# Substitutions in a minibinder against a DUF2288 domain-containing protein

The target was a DUF2288 domain-containing protein from Pseudomonadota.

Target sequence: MRQPTLEDIDRAQVNLETAQIAWRELQPYFARGATVAVKAELDLVEVAFQMSKDNRPQVAQWLERGQIGRVTDEQALAWYEADTLVWAVVARPYVLVQEEKRPT

Starting binder sequence: SRARRKRKKRKLIAILIMLMEGLPSETKFKVRKAFQEVVKSGDFSKEKFESLASKLKEIDPRVGERAEEAFAKMFQ

Modelled complex:
Amino acid sequence: MRQPTLEDIDRAQVNLETAQIAWRELQPYFARGATVAVKAELDLVEVAFQMSKDNRPQVAQWLERGQIGRVTDEQALAWYEADTLVWAVVARPYVLVQEEKRPT
Amino acid sequence: SRARRKRKKRKLIAILIMLMEGLPSETKFKVRKAFQEVVKSGDFSKEKFESLASKLKEIDPRVGERAEEAFAKMFQ
């Protein structure tokens, strides 16, 4: 294997900081508009990594395509009622969340 | 001291990446969980890394031996 790059190390750190948590535990963050939903086609770790690097063009593109966006009231209610587990990671000032799917 | 602890954390993560190469998925998962506990603890002492190496040897003896060698170099 080639030597890991600084980016490899940073992505691995984001992955280590990613946690599975019940959506109900994130209500304080949702209440103040700090939760960002990440669609299933995106890699949660990659989104968090790019946000940590302040990659504004990439983030703007994801927003424009609707691939990330603040959790809506409708989505939040559905997850709350279903007691959904989500993958979560902090990308200050936000918490990024993604619905559980099969591990990769 | 804070800067030294940050450098040790980055080095620990680099070692994790190198150790993971070629491992079966189940072994990768166990190794990653062991490293995650150390990173979350914030304790990057020699004693903590020796404990980590011992845990890794229980998971896979070859992984643990490689980790022990890499950790020893961090404290030379």

All structures and binding changes were computed, not measured, and reflect how a prediction model rated each variant's interface.

## Trial 1: E21P/Q36E

With E21P/Q36E, the binder was predicted to bind more weakly than the starting design, which remained the template. Binder Glu21, in a loop, had rested against target Met1 and hydrogen-bonded to its backbone. Binder Gln36, in helix 2, had done the same with target Leu16. The variant could not be placed reliably. Neither proline nor charged glutamate has a side-chain hydrogen-bond donor, and proline also restricts a loop, so either substitution could have been responsible.

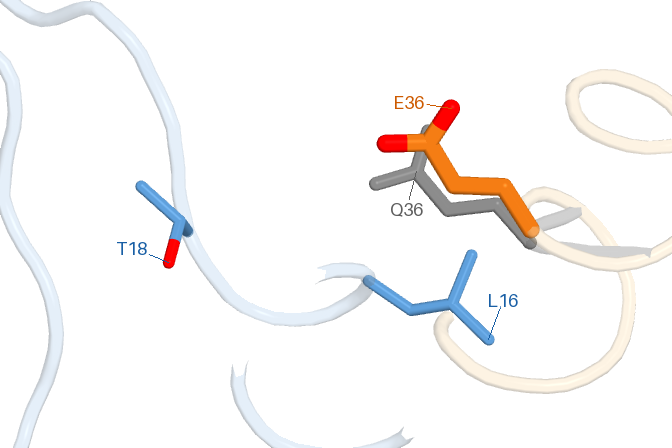
Q36E beside target Leu16 and Thr18, with the old side chain gray, the new one orange and target residues blue. Only one of the repeated predictions is pictured each time, with dashes for its possible hydrogen bonds; the description keeps to bonds found in a majority of the models.

## Trial 2: L16F/V39R

L16F/V39R made binding less likely, by the model. Binder Leu16, in helix 1, had packed against target Leu16, which binder Val39 in helix 2 only grazed. The model gave no dependable arrangement for the variant. A rigid ring or a long, charged side chain may have fitted poorly around the target leucine, but the two effects were not separated.

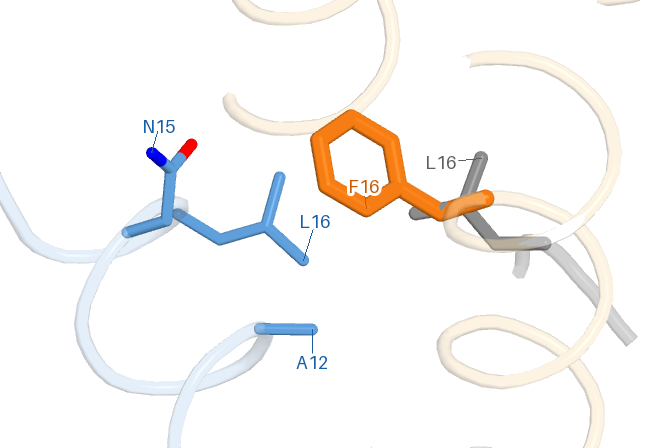
Binder L16F with target Ala12, Asn15 and Leu16.

## Trial 3: Q36Y

Q36Y alone was predicted to weaken binding. Binder Gln36 had both touched target Leu16 and hydrogen-bonded to its backbone, whereas the tyrosine variant had no clear binding position. This suggested that the starting interface relied on the glutamine's flexible amide.

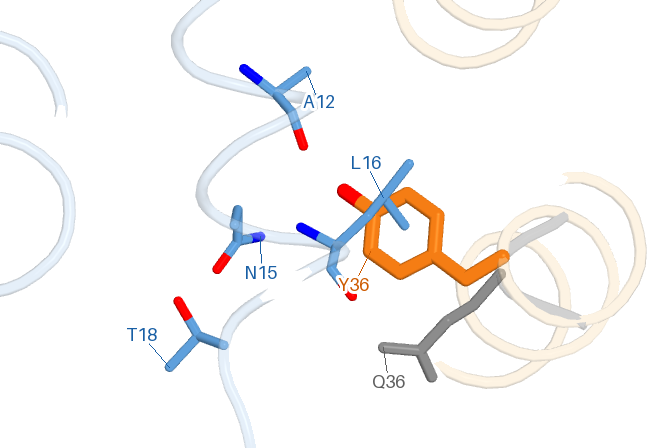
Q36Y overlaid on the template's pose, near target Ala12, Asn15, Leu16 and Thr18.

## Trial 4: K9L/I13H

The K9L/I13H variant was less likely to bind, by the model. In binder helix 1, Lys9 had only brushed target Gln13, while binder Ile13 had nestled among target Ile9, Ala12, Gln13 and Leu16. The new complex was too uncertain to read. A polar histidine in that largely hydrophobic patch seemed the likelier cause, although it was not tested alone.

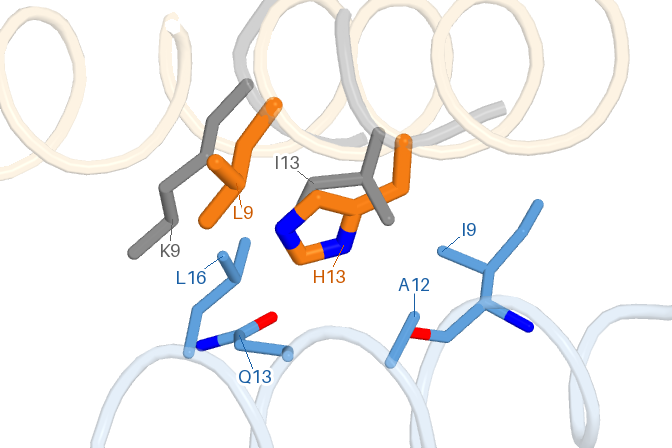
K9L/I13H overlaid on the template's pose, with target Ile9, Ala12, Gln13 and Leu16.

## Trial 5: K9L/I17W

Weaker binding was predicted for K9L/I17W. Binder Ile17, in helix 1, had fitted against target Pro4, Asp8, Ile9 and Ala12, and the variant had no trustworthy placement. Tryptophan may have been too bulky for that space, though losing the light contact between binder Lys9 and target Gln13 could also have mattered.

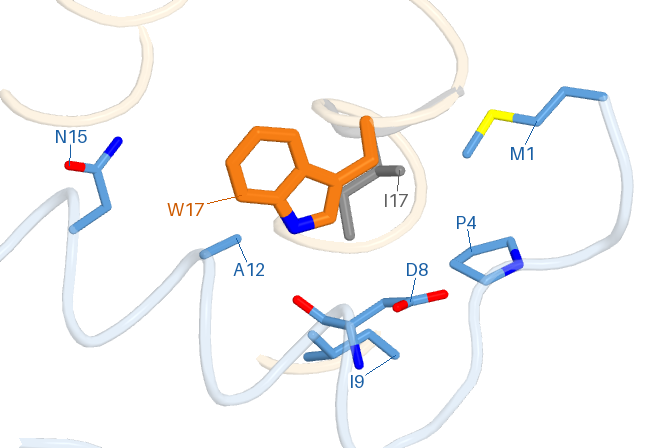
I17W superposed on the template's pose, among target Met1, Pro4, Asp8, Ile9, Ala12 and Asn15.

## Trial 6: K9Q/A14I

K9Q/A14I lowered the modelled likelihood of binding. Binder Ala14, in helix 1, had lain against target Ile9, with binder Lys9 just reaching target Gln13. The model could not settle on a complex for the variant. A branched isoleucine may have held the helices apart where alanine let them approach, but its effect was not isolated.

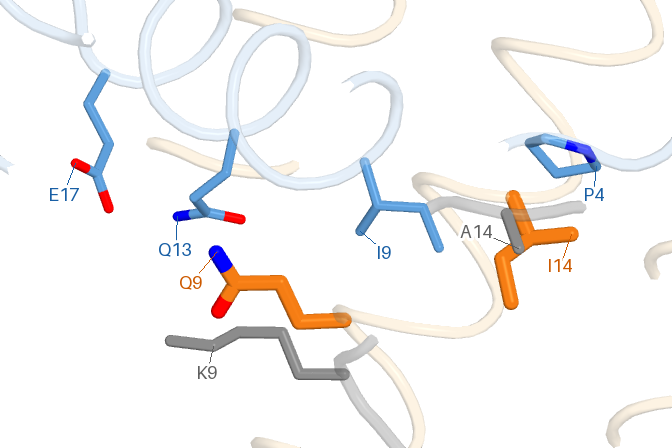
K9Q/A14I with target Pro4, Ile9, Gln13 and Glu17.

## Trial 7: I13R

The I13R variant was predicted to bind more weakly, so the starting design was still the template. The packing of binder Ile13 against target Ile9, Ala12, Gln13 and Leu16 gave way to an uncertain complex. Together with the histidine in trial 4, this suggested that the patch favored a hydrophobic side chain over a polar or charged one.

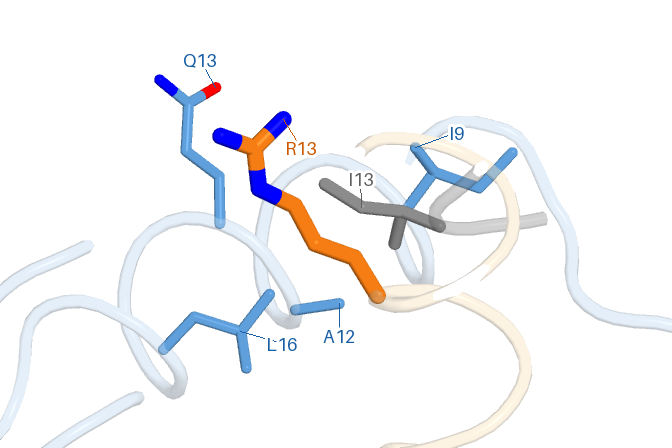
I13R with target Ile9, Ala12, Gln13 and Leu16.

## Trial 8: L16Y

With L16Y, the binder was predicted to bind far more tightly, and this variant became the template. Binder Tyr16 packed against target Leu16, as the leucine had. The new contacts appeared in helix 2, where binder Arg32 formed hydrogen bonds to the side chain of target Asn15 and the backbones of target Asn15 and Thr18. Tyrosine offers a broad ring with a polar tip, which may have preserved hydrophobic packing while helping helix 2 settle against these polar groups.

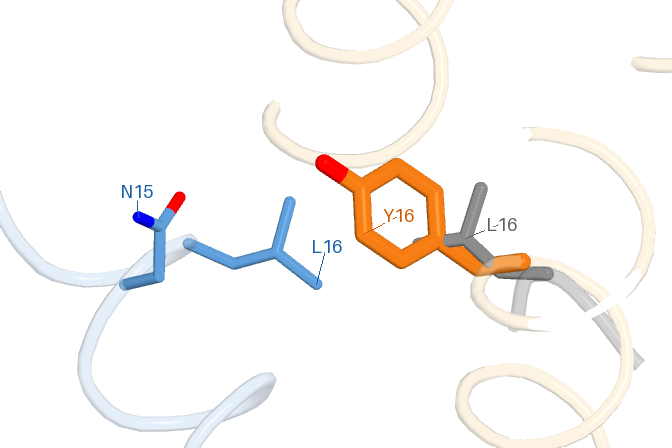
Binder L16Y beside target Asn15 and Leu16.

## Trial 9: R32H/Q36Y

R32H/Q36Y left the binder far less likely to bind, by the model, and the template was unchanged. Binder Arg32 had hydrogen-bonded to the target backbone at Asn15 and Thr18, and binder Gln36 had done so at Leu16 and Thr18. Binder His32 kept only the side-chain bond to target Asn15 and packed against target Asn15 and Leu16, while binder Tyr36 lay against target Leu16 and Ala19. Binder Tyr16 gained a hydrogen bond to target Asn15. On this template, the gains apparently did not offset the lost backbone bonds.

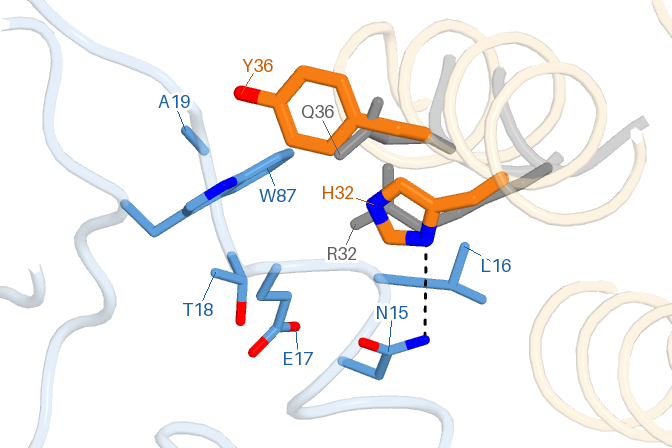
R32H/Q36Y with target Asn15, Leu16, Glu17, Thr18, Ala19 and Trp87.

## Trial 10: Y16Q/M18L

Much weaker binding was predicted for Y16Q/M18L. In helix 1, binder Tyr16 had covered target Leu16, and binder Met18 had leaned on target Pro4. No reliable complex emerged for the variant. Glutamine offers little hydrophobic surface, and leucine is shorter and less flexible than methionine, so either contact may have suffered.

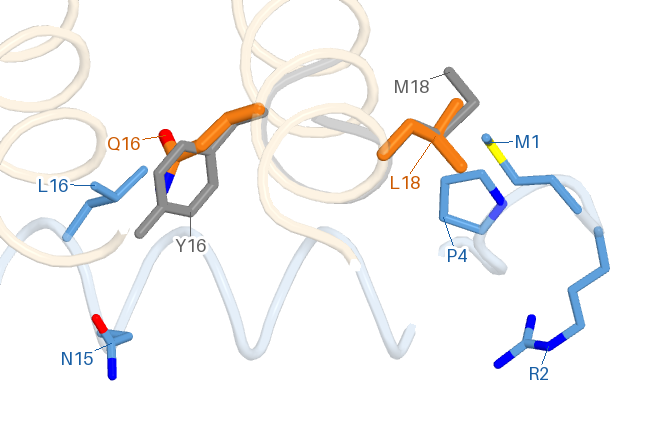
Y16Q/M18L overlaid on the template's pose, with target Met1, Arg2, Pro4, Asn15 and Leu16.

## Trial 11: R4E/I17V

The R4E/I17V variant was predicted to bind more tightly, and both substitutions joined L16Y in the template. Binder position 4, in helix 1, made no lasting target contact as either arginine or glutamate. Binder Val17 kept the isoleucine's contacts with target Pro4 and Asp8 but lost those with target Ile9 and Ala12. Meanwhile, binder Arg10 gained a hydrogen bond to target Gln13, and binder Ile13 regained packing against target Leu16. The smaller valine may have let helix 1 sit better, although an indirect effect of the charge reversal could not be excluded.

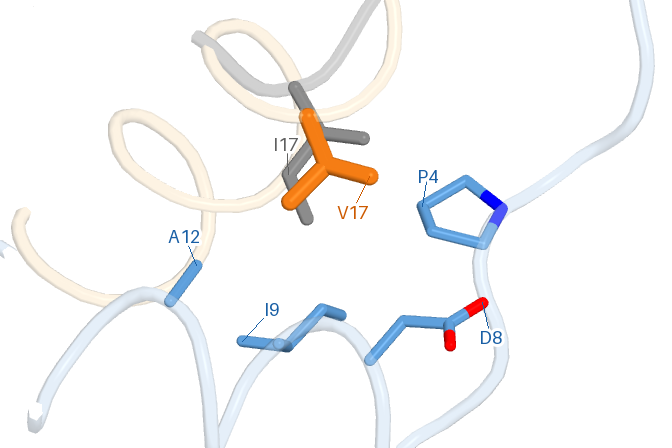
I17V with target Pro4, Asp8, Ile9 and Ala12.

## Trial 12: R32H/Q36Y

R32H/Q36Y, applied to the updated template, made binding more likely by the model and was carried forward. The hydrogen bonds of binder Arg32 and Gln36 gave way to packing, with His32 against target Asn15 and Leu16 and Tyr36 against target Leu16 and Ala19. Binder Val39 also closed in on target Leu16.

The same pair had fared much worse in trial 9, so its effect depended on R4E/I17V. Perhaps a reseated helix 1 let the rings enclose the target leucine better, but the similar packing in the two trials did not fully explain the reversal.

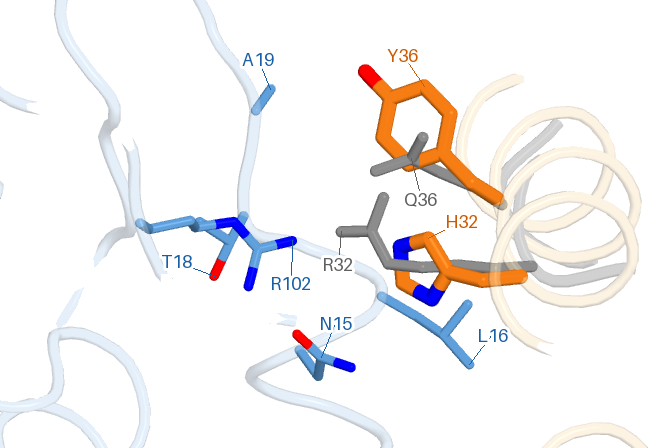
R32H/Q36Y with target Asn15, Leu16, Thr18, Ala19 and Arg102.

## Trial 13: R10Y/V17Y

R10Y/V17Y was predicted to weaken binding greatly and was not kept. Binder Arg10, in helix 1, had packed against target Ile9, formed a salt bridge with target Asp10 and hydrogen-bonded to target Gln13. Binder Val17 had sat against target Pro4 and Asp8. The variant's placement was unresolved. Tyrosine could not supply the charge at position 10 and may have crowded position 17, as suspected for tryptophan in trial 5.

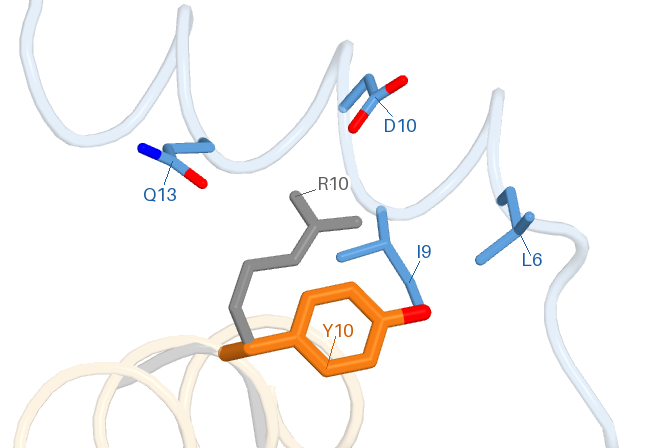
R10Y superposed on the template's pose, near target Leu6, Ile9, Asp10 and Gln13.

## Trial 14: R10A

By the model, R10A alone made the binder far less likely to bind. Alanine lacks the reach and charge with which binder Arg10 had engaged target Ile9, Asp10 and Gln13, and the model no longer placed the binder with confidence. Arginine probably suited this site because its hydrocarbon stem could cover the isoleucine while its charged tip met the polar residues.

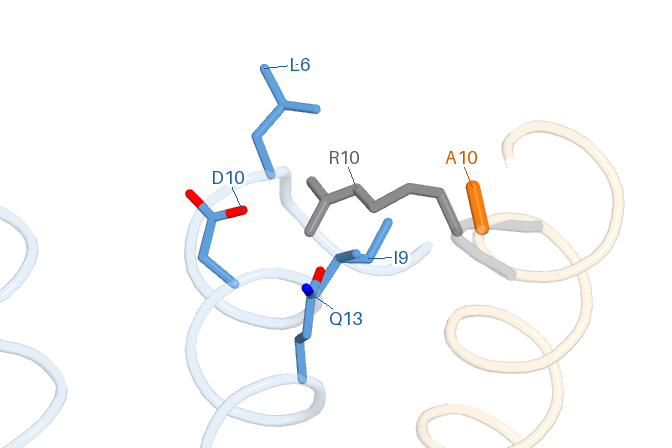
R10A with target Leu6, Ile9, Asp10 and Gln13.

## Trial 15: Y36E

The Y36E variant was predicted to bind much more weakly. Binder Tyr36 had packed against target Leu16 and Ala19, whereas Glu36 only skimmed target Leu16 and Thr18. A new contact between binder Lys40 and target Glu17 did not compensate. Glutamate offered neither tyrosine's broad surface nor glutamine's hydrogen-bond donor, which could explain this result and was consistent with trial 1.

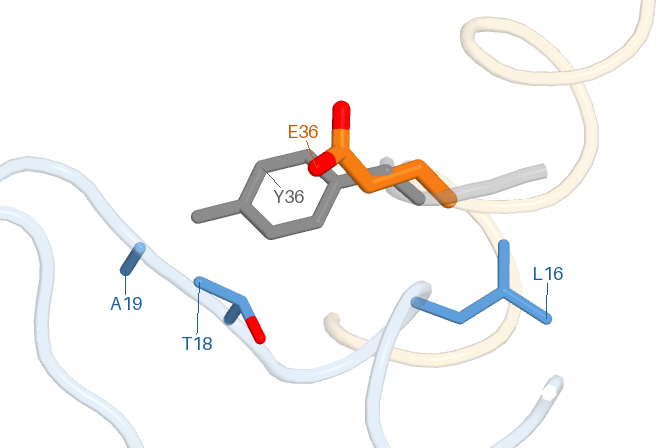
Y36E beside target Leu16, Thr18 and Ala19.

## Trial 16: Y16L/H32K

Y16L/H32K sharply reduced the modelled likelihood of binding. Binder Tyr16 had touched target Ala12 and Leu16 in this template, but leucine reached only the latter. Binder Lys32 hydrogen-bonded to target Asn15 in place of the histidine's packing against target Asn15 and Leu16. Elsewhere, binder Arg10 lost its contacts with target Ile9 and Gln13, and binder Val39 no longer packed against target Leu16. Removing both rings seemed to loosen both helices, though neither substitution was isolated here.

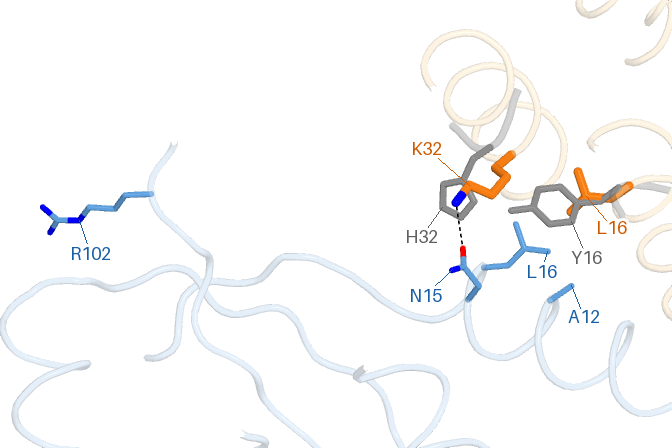
Y16L/H32K with target Ala12, Asn15, Leu16 and Arg102.

## Trial 17: Y16W/V39H

For Y16W/V39H, the prediction was far weaker binding, and the template stayed as it was. Binder Trp16 added target Asn15 to the tyrosine's contacts with target Ala12 and Leu16. Binder His39 kept the valine's contact with target Leu16, reached target Gln13 and Glu17, and hydrogen-bonded to that glutamate. Binder His32 gained a bond to the backbone of target Leu16, and binder Tyr36 met target Glu17.

However, binder Lys9 lost its salt bridge to target Glu17, and binder Arg10 lost its contacts with target Ile9 and Gln13. The larger side chains may have gained local contacts at the cost of displacing helix 1.

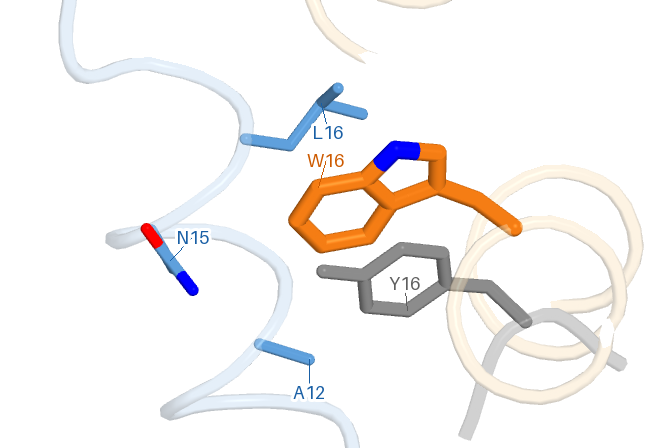
Y16W with target Ala12, Asn15 and Leu16.

## The final design and what the target favored

The best design was the template from trial 12, carrying R4E/L16Y/I17V/R32H/Q36Y. It was predicted to bind far more tightly than the starting design, with a confidently modelled interface.

Final binder sequence: SRAERKRKKRKLIAIYVMLMEGLPSETKFKVHKAFYEVVKSGDFSKEKFESLASKLKEIDPRVGERAEEAFAKMFQ

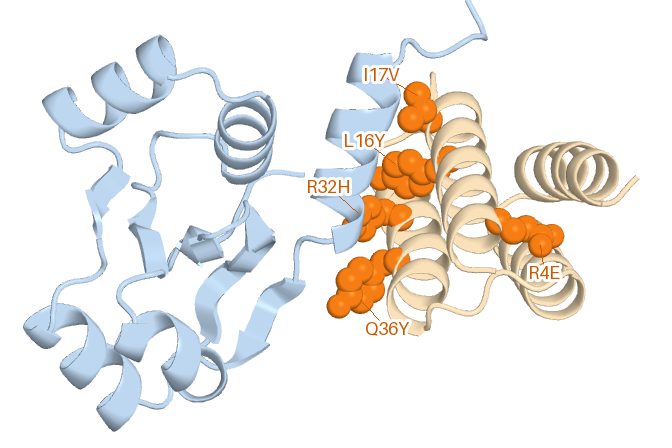
The whole final complex, with the target pale blue, the binder pale orange and side chains that differ from the start as orange spheres.

The predictions favored a binder that covered the target's hydrophobic strip of Ile9, Ala12 and Leu16 and paired with the acidic residues beside it. On binder helix 1, this meant arginine at position 10 facing target Asp10, hydrophobic isoleucine at 13, and tyrosine at 16, the only substitution that helped on its own. Binder Ala14, Val17 and Met18 covered the area around target Pro4, Asp8 and Ile9, and binder Lys9 paired with target Glu17, though these positions were only varied alongside others.

On binder helix 2, the predictions favored His32, Tyr36 and Val39 gathered around target Leu16, but the two rings helped only once R4E/I17V was present. They disfavored removing binder Arg10, or placing arginine at 13 or glutamate at 36. Paired substitutions also argued against large rings at binder position 17 and extra bulk at 14 or 39. Added contacts were no guarantee of tighter predicted binding when those of binder Lys9 and Arg10 were disturbed.